Mutational analysis of a nanobody designed against a KH domain

The target is a KH domain of heterogeneous nuclear rnp K-like protein 2 from Lachancea thermotolerans.

Target sequence: IGNLRLIVSNSQVSSIIGTQGSRIKSLIEKHGVKVVASKNFLPDSQDRVVEIQGFPGAIASCLVDI

Starting nanobody, numbered sequentially along the chain: DVQLVESGGGLVQAGGSLRVSCAASGRTIDDYDIGWFRQAPGKEREFVAAITSEGDVIYYADSVKGRFTISRDSAKNTVYLQMNSLKPEDTAVYYCAANPRTIVFGGHEPSDYDYWGQGTQVTVSS

Co-folded model of the target and the binder:
């Protein structure tokens, strides 16, 4: 089980989530990963830490779809 | 610290409906991702439903989709779980839980949550 941490803008997080979470739900189900985002922004930014957890191949597949 | 108190549990016949409530104090519920979990005798806690603090994104376990509805009432500082078409297998202690740290987009586990209520018993008779 691997963990990948990304720094992602809040607008990009919103795009990944999609309307009522439809896109992120589809991504998680399709690739078999767990995705979490920090509630707090990084200092002086609109960026969040996003963490993708899963097998390395599943994480890679999920990243391609993002 | 937030304190969570569940209420509204009871005995209901199969096919019936029940609404359980998670009332928060100490902090506004709006700052937390809120989840409902349940635990039947001899089983581990399992995820039921969750609502995010941002965007009000809602998640359901497959076993309750279409039957259960989670909602938030910020004015009352309360999250509800409306349970319809209840089945005997829904019998469990229902817990609400709060996550101040992250927004979880799937694979909801008890370890994602820092604060927990004491639980409310729901019993569904056949």
């Amino acid at each position: 089980i691997g963990n990948l941490r990304l720094i992602v803008s809040n607008s990009q997080v919103s795009s990944i989530i999609g309307t009522q979470g439809s896109r992120i739900k589809s991504l998680i189900e399709k690739h078999g990963v767990k995705v979490v985002a920090s509630k707090n922004f990084l200092p002086d930014s609109q960026d969040r830490v996003v963490e993708i957890q899963g097998f390395p191949g599943a994480i890679a597949s999920c990243l391609v779809d993002i | 610290d937030v304190q969570l108190v569940e209420s509204g549990g009871g005995l209901v016949q199969a096919g019936g409906s029940l609404r359980v409530s998670c009332a928060a104090s100490g902090r506004t519920i709006d700052d937390y991702d809120i989840g409902w979990f349940r635990q039947a005798p001899g089983k581990e806690r399992e995820f039921v439903a969750a609502i995010t603090s941002e965007g009000d994104v809602i998640y359901y376990a497959d076993s309750v989709k279409g039957r259960f509805t989670i909602s938030r009432d910020s004015a009352k500082n309360t999250v509800y779980l409306q349970m319809n078409s209840l089945k005997p297998e829904d019998t469990a202690v229902y817990y609400c839980a709060a996550n101040p740290r992250t927004i979880v987009f799937g694979g909801h586990e008890p370890s994602d949550y820092d604060y927990w209520g004491q639980g409310t018993q729901v019993t569904v008779s056949s």

All structures and effects on binding are computed, and none is measured experimentally.

Round 1 tests p.Asp33Glu + p.Asn99Lys in the nanobody. Asp33 in CDR1 packs against target Lys39 and forms a salt bridge with it, while Asn99 in CDR3 only grazes that lysine. Predicted binding deteriorates sharply versus the parent sequence, which is retained. No reliable binding mode emerges. A new positive charge near Lys39 may be repulsive, but this round cannot separate the mutations.

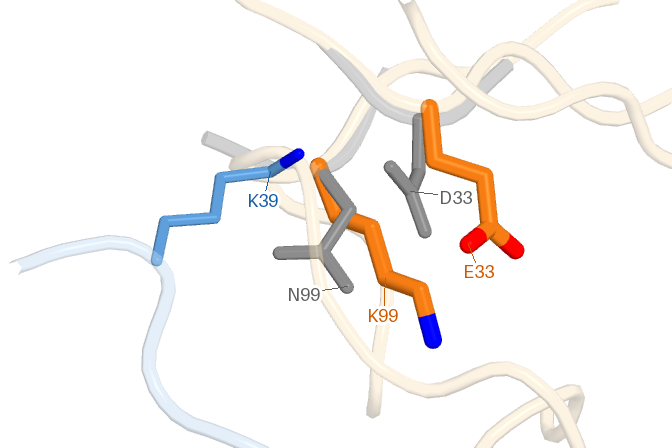
The p.Asp33Glu + p.Asn99Lys variant is overlaid on the parent pose near target Lys39, with old side chains gray, new ones orange and target residues blue. In every panel, a dashed line is a polar contact in that particular model; the description keeps to bonds found in a majority of the models.

Round 2 combines p.Asp33Glu + p.Gly106Asp. Asp33 pairs with target Lys39, and Gly106 in CDR3 lightly contacts target Ile28, Lys34 and Val35. The pair is predicted to hurt binding severely and is dropped. The nanobody cannot be placed with confidence, possibly because a charged side chain fits poorly beside the hydrophobic Ile28 and Val35.

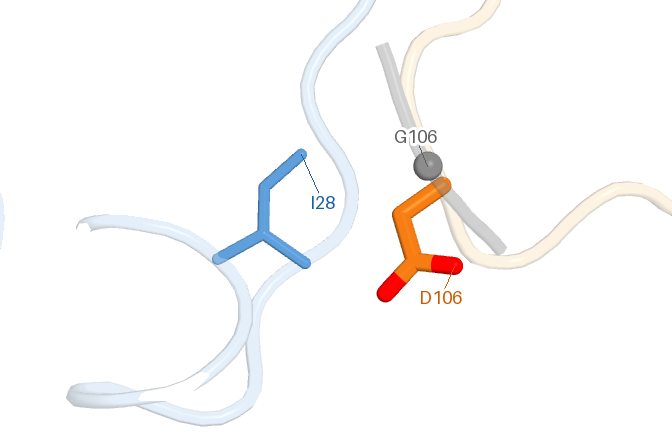
The p.Gly106Asp site is shown with target Ile28.

Round 3 introduces p.Thr102Asp + p.Val104Tyr at two CDR3 residues that rest against target Val36. Predicted affinity is heavily compromised, and the parent sequence stays. The modelled complex is unreliable. Either a carboxylate beside the nonpolar valine or a bulky ring replacing a compact side chain could disturb the fit.

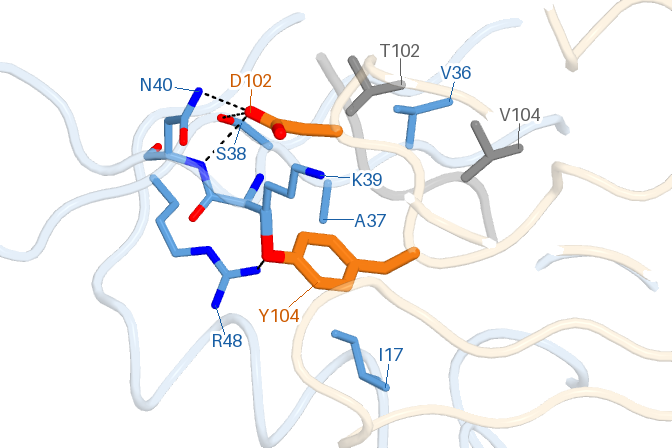
The p.Thr102Asp + p.Val104Tyr sites are shown with target residues including Val36, Ala37 and Lys39.

Round 4 tests p.Pro100Leu, at a CDR3 residue that just reaches target Lys39. Computed affinity is essentially flat, and the mutation is not kept. Leucine makes the same marginal contact, suggesting that this side chain contributes little to the interface.

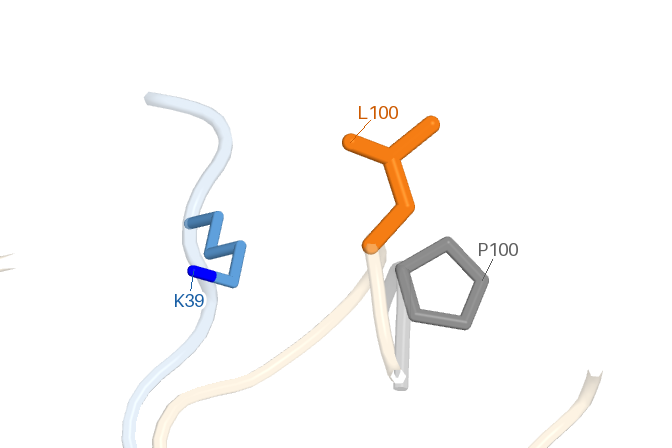
The p.Pro100Leu site is shown with target Lys39.

Round 5 introduces p.Gly107Pro in CDR3, where the glycine backbone hydrogen-bonds to target Lys34. Its predicted effect is to strengthen binding, and the variant becomes the parent sequence. Proline keeps the hydrogen bond and adds packing against Lys34, although nanobody Glu54 loses its salt bridge to target Arg48. The ring probably supplies useful nonpolar surface and may also stiffen the loop in its bound shape.

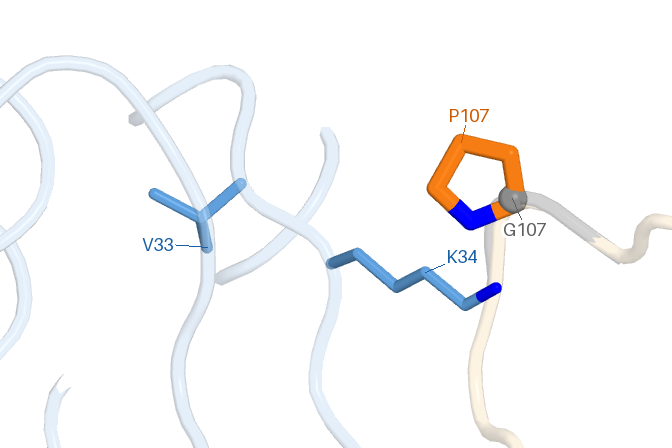
The p.Gly107Pro site is shown with target Val33 and Lys34.

Round 6 combines p.Asp31Glu + p.Pro107Gly. Asp31 in CDR1 skims target Lys39, while Pro107 packs and hydrogen-bonds with target Lys34. Modelled binding deteriorates, so the parent sequence stands. Glu31 remains peripheral, and Gly107 keeps the hydrogen bond without the packing, while nanobody Phe105 gains contact with target Val36. Since this reverses round 5, losing proline is the likelier cause.

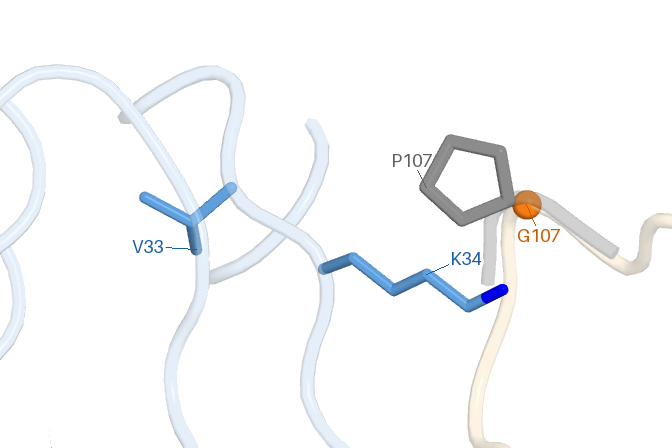
The p.Pro107Gly site is shown with target Val33 and Lys34.

Round 7 concerns p.Ile103Tyr + p.Gly106Trp. In the parent sequence, these CDR3 residues form backbone hydrogen bonds with the backbones of target Ala37 and Val35, respectively. The pair is predicted to damage binding greatly and is discarded. No dependable pose is found. Pairing with a target strand requires close approach, which either large aromatic side chain might obstruct.

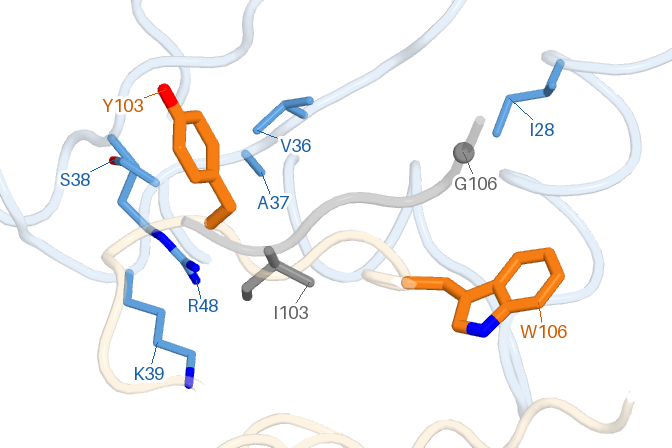
The p.Ile103Tyr + p.Gly106Trp sites are shown with target residues including Ile28, Val36 and Ala37.

Round 8 tests p.Gly55Phe + p.Val57Leu in CDR2. Gly55 has no persistent target contact, and Val57 lies against target loop residues Gln20 and Gly21. Predicted affinity is improved, and both mutations enter the parent sequence. Phe55 packs on target Val13, Ile17 and Arg48, and Leu57 on Ile17. The Glu54 salt bridge to target Arg48 returns, and nanobody Phe105 gains contact with target Val36. Covering the hydrophobic face of a target helix plausibly explains the gain, though neither mutation is tested alone.

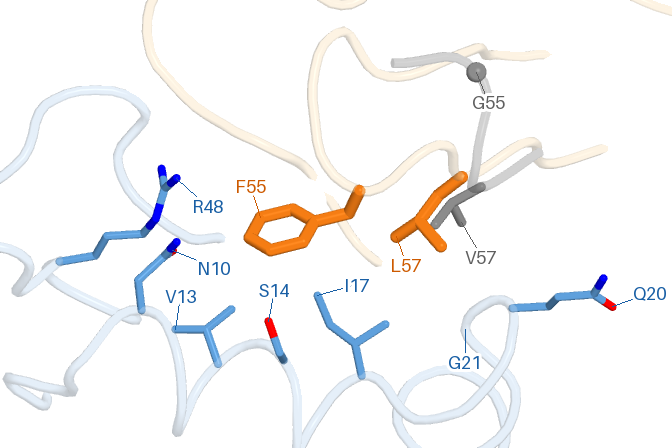
The p.Gly55Phe + p.Val57Leu sites are shown with target residues including Val13, Ile17, Gln20 and Arg48.

Round 9 introduces p.Tyr32Ser + p.Asp33Phe in CDR1. Tyr32 grazes target Lys39, with which Asp33 forms a salt bridge. Computed affinity goes down, and neither mutation is kept. Ser32 stays marginal and Phe33 makes no stable contact. Nanobody Ser53 loses its hydrogen bond to Lys39, and Leu57 leaves target Ile17, while Glu54 pairs with Lys39 and Phe55 reaches target Asn10 and Ser14. Removing a negative charge near the lysine may contribute, as may these wider rearrangements.

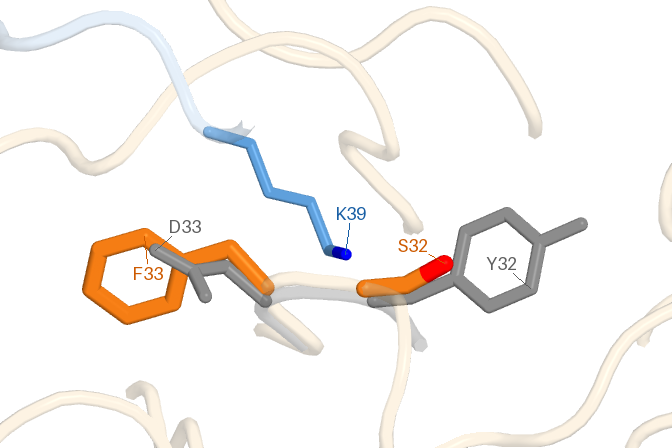
The p.Tyr32Ser + p.Asp33Phe sites are shown with target Lys39.

Round 10 combines p.Tyr32Arg + p.Asn99Tyr, at two residues on the fringe of target Lys39. The predicted effect is to weaken binding greatly, leaving the parent sequence in place. Arg32 remains peripheral, and Tyr99 gains a backbone hydrogen bond with Lys39. However, nanobody Asp33 and Phe55 lose packing on target Lys39 and Arg48, respectively, and Pro107 loses its hydrogen bond to target Lys34. Added bulk or positive charge may shift the loops.

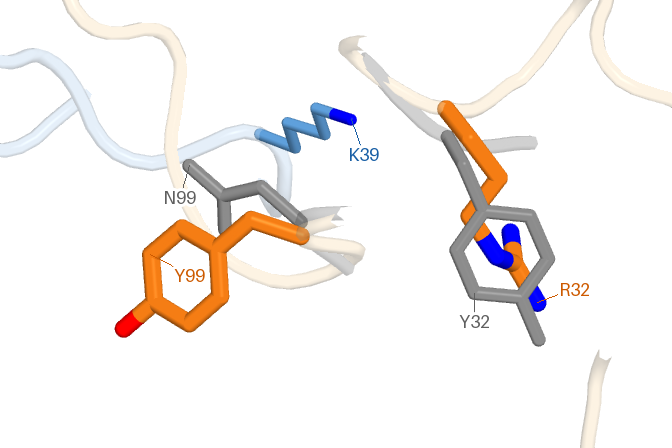
The p.Tyr32Arg + p.Asn99Tyr sites are shown with target Lys39.

Round 11 isolates p.Asp33Glu, lengthening the side chain that packs and pairs with target Lys39. Predicted binding holds steady versus the parent sequence, which is retained. Glu33 makes no lasting contact, so the salt bridge itself appears dispensable here. This points to p.Asn99Lys and p.Gly106Asp as the main liabilities in rounds 1 and 2, although the parent sequence has since changed.

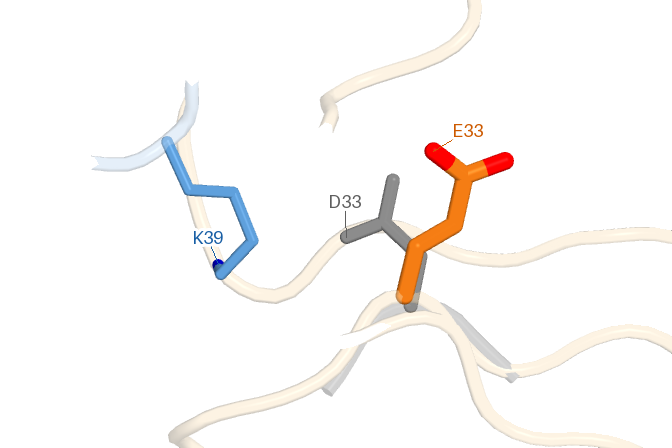
The p.Asp33Glu site is shown with target Lys39.

Round 12 concerns p.Phe55Tyr + p.Leu57Val. Phe55 covers target Val13, Ile17 and Arg48, and Leu57 also touches Ile17. The pair is predicted to hurt binding severely and is dropped. Tyr55 keeps the packing, extends it to target Asn10 and hydrogen-bonds to Asn10 and Arg48, while Val57 contacts target Gly21 instead of Ile17. Nanobody Asp33 and Phe105 lose packing on target Lys39 and Val36, respectively. The new hydrogen bonds may not repay the cost of burying a hydroxyl or of shortening residue 57.

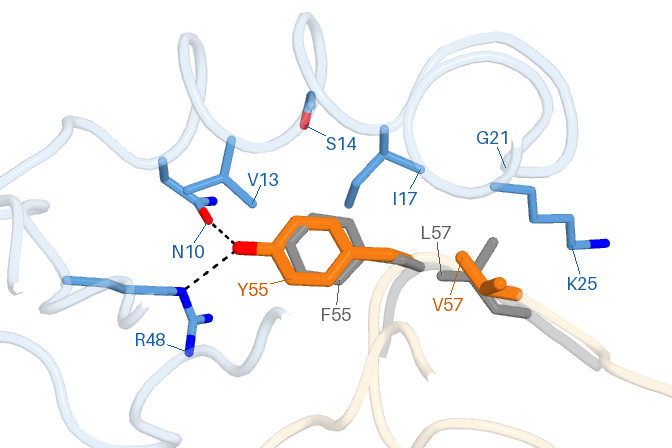
The p.Phe55Tyr + p.Leu57Val sites are shown with target residues including Asn10, Ile17, Gly21 and Arg48.

Round 13 tests p.Ile103Gln, at the residue whose backbone pairs with target Ala37. Modelled affinity is heavily compromised, and isoleucine stays. The backbone bond survives and nanobody Leu57 gains contact with target Gly21, but Phe55 loses packing on target Val13 and Arg48, and Asp33 on target Lys39. The branched, nonpolar isoleucine may support the strand geometry and neighboring loops in a way glutamine cannot.

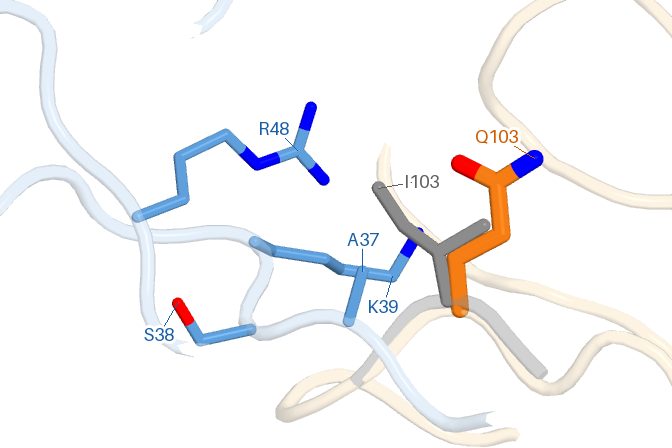
The p.Ile103Gln site is shown with target Ala37, Ser38, Lys39 and Arg48.

Round 14 introduces p.Pro107Arg, replacing the ring that sits against target Lys34. Computed affinity falls, and proline is retained. Arg107 has neither the packing nor the hydrogen bond, and nanobody Gly106 loses its backbone bond to target Val35. Greater loop flexibility and repulsion from the lysine are both plausible causes.

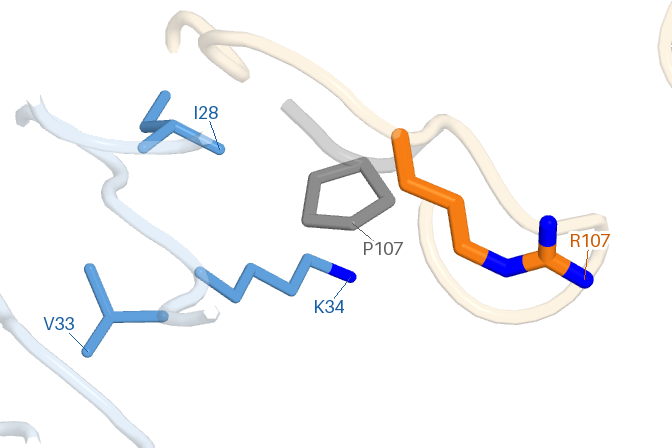
The p.Pro107Arg site is shown with target Ile28, Val33 and Lys34.

Round 15 combines p.Tyr59Trp + p.Glu109Tyr. Tyr59 in CDR2 packs on target Lys25, and Glu109 in CDR3 brushes target Lys34. The predicted effect is to leave binding much as it is, and the pair is not adopted. Trp59 additionally reaches target Ile24, Tyr109 packs on Lys34, and nanobody Phe55 gains contact with target Ser14. These additions may be worth little, or the mutations may offset each other.

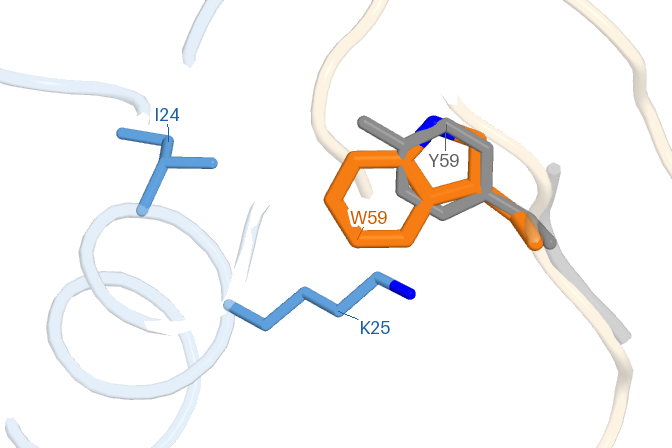
The p.Tyr59Trp site is shown with target Ile24 and Lys25.

Round 16 tests p.Phe105Gln + p.Gly106Ala. Phe105 packs on target Ile17, Ile24, Val35, Val36 and Ala37, and both residues hydrogen-bond to the Val35 backbone. Predicted binding deteriorates sharply versus the parent sequence, which stays. Both replacements make only glancing contacts. Nanobody Phe55 also loses packing on target Arg48, and Pro107 its hydrogen bond to target Lys34. Removing the ring from a hydrophobic patch is a likely cause, though the added methyl at 106 could also interfere.

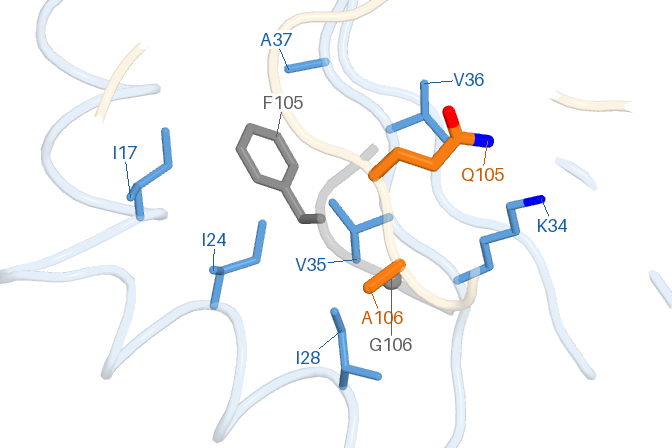
The p.Phe105Gln + p.Gly106Ala sites are shown with target residues including Ile17, Ile24, Val35 and Ala37.

Round 17 concerns p.Asp31Leu + p.Tyr59Phe. Asp31 lies at the margin of target Lys39, and Tyr59 rests on target Lys25. The pair is predicted to help binding and joins the parent sequence. Leu31 remains marginal and Phe59 still packs on Lys25, so the contacts do not explain the gain. Both mutations reduce polarity, but neither can be credited separately.

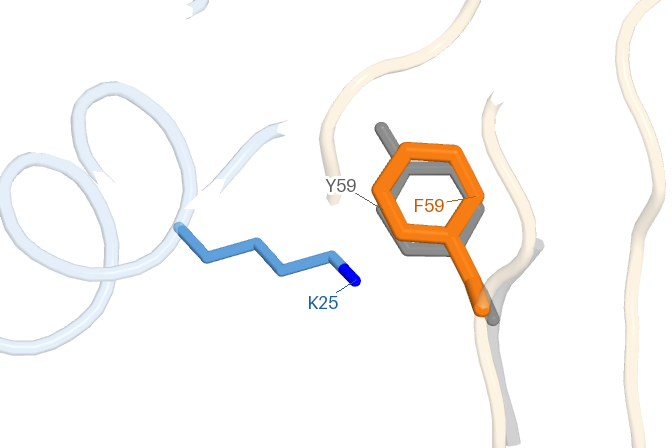
The p.Tyr59Phe site is shown with target Lys25.

Round 18 introduces p.Phe105Leu + p.Asp112Gly. Phe105 spans the hydrophobic patch around target Ile17, Ile24 and Val35, and Asp112 in CDR3 forms a salt bridge with target Lys34. Predicted affinity is heavily compromised, and both mutations are rejected. No trustworthy pose results. Leucine may underfill the patch, while glycine removes a complementary charge, and either could matter.

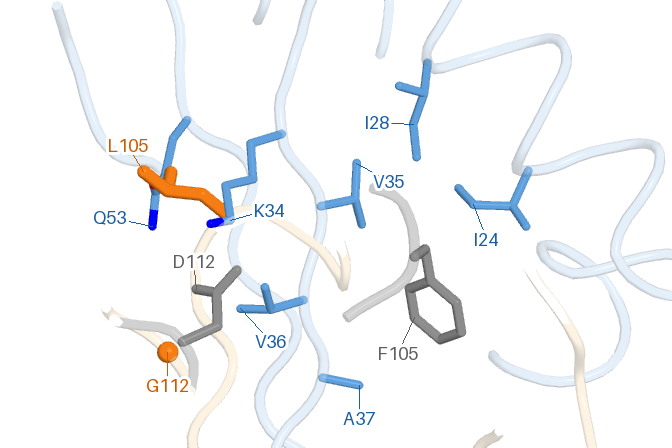
The p.Phe105Leu + p.Asp112Gly variant is overlaid on the parent pose with target residues including Ile24, Lys34 and Val35.

The best design overall is the round 17 variant, p.Asp31Leu + p.Gly55Phe + p.Val57Leu + p.Tyr59Phe + p.Gly107Pro. It has a confidently modelled interface and is predicted to bind far better than the starting nanobody.

Final sequence: DVQLVESGGGLVQAGGSLRVSCAASGRTIDLYDIGWFRQAPGKEREFVAAITSEFDLIFYADSVKGRFTISRDSAKNTVYLQMNSLKPEDTAVYYCAANPRTIVFGPHEPSDYDYWGQGTQVTVSS

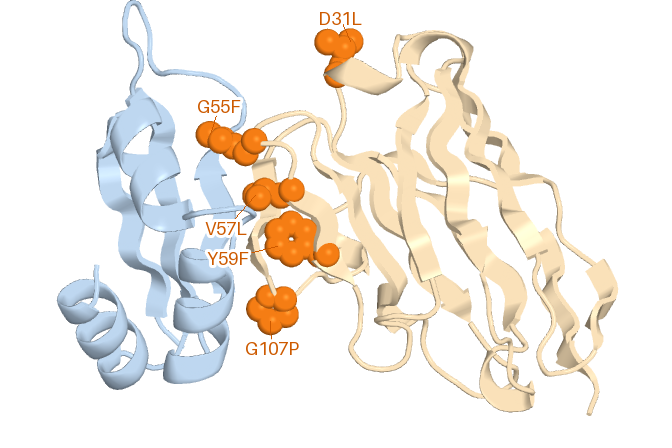
The whole final complex is shown with the target pale blue, the nanobody pale orange and side chains that differ from the start as orange spheres.

The predictions favor a CDR3 that pairs backbone to backbone with target Val35, Ala37 and Lys39. On the nanobody, they favor branched, nonpolar residues at 103 and 104, phenylalanine at 105 to cover the hydrophobic patch, glycine at 106, and proline at 107 against target Lys34. In CDR2, they favor Phe55 and Leu57 together over the helix bearing target Val13 and Ile17, with an aromatic residue at 59 against target Lys25. Acidic nanobody residues complement the target's basic ones, with Asp33 at Lys39, Glu54 at Arg48, and Glu109 and Asp112 at Lys34, although not every salt bridge appears essential.

The predictions disfavor glutamine at nanobody position 103 and arginine at 107. On the less direct evidence of paired mutations, they also discourage added positive charge near target Lys39, any side chain at 106, replacement of Phe105, and Tyr55 combined with Val57. Extra hydrogen bonds or packing do not by themselves ensure better predicted binding.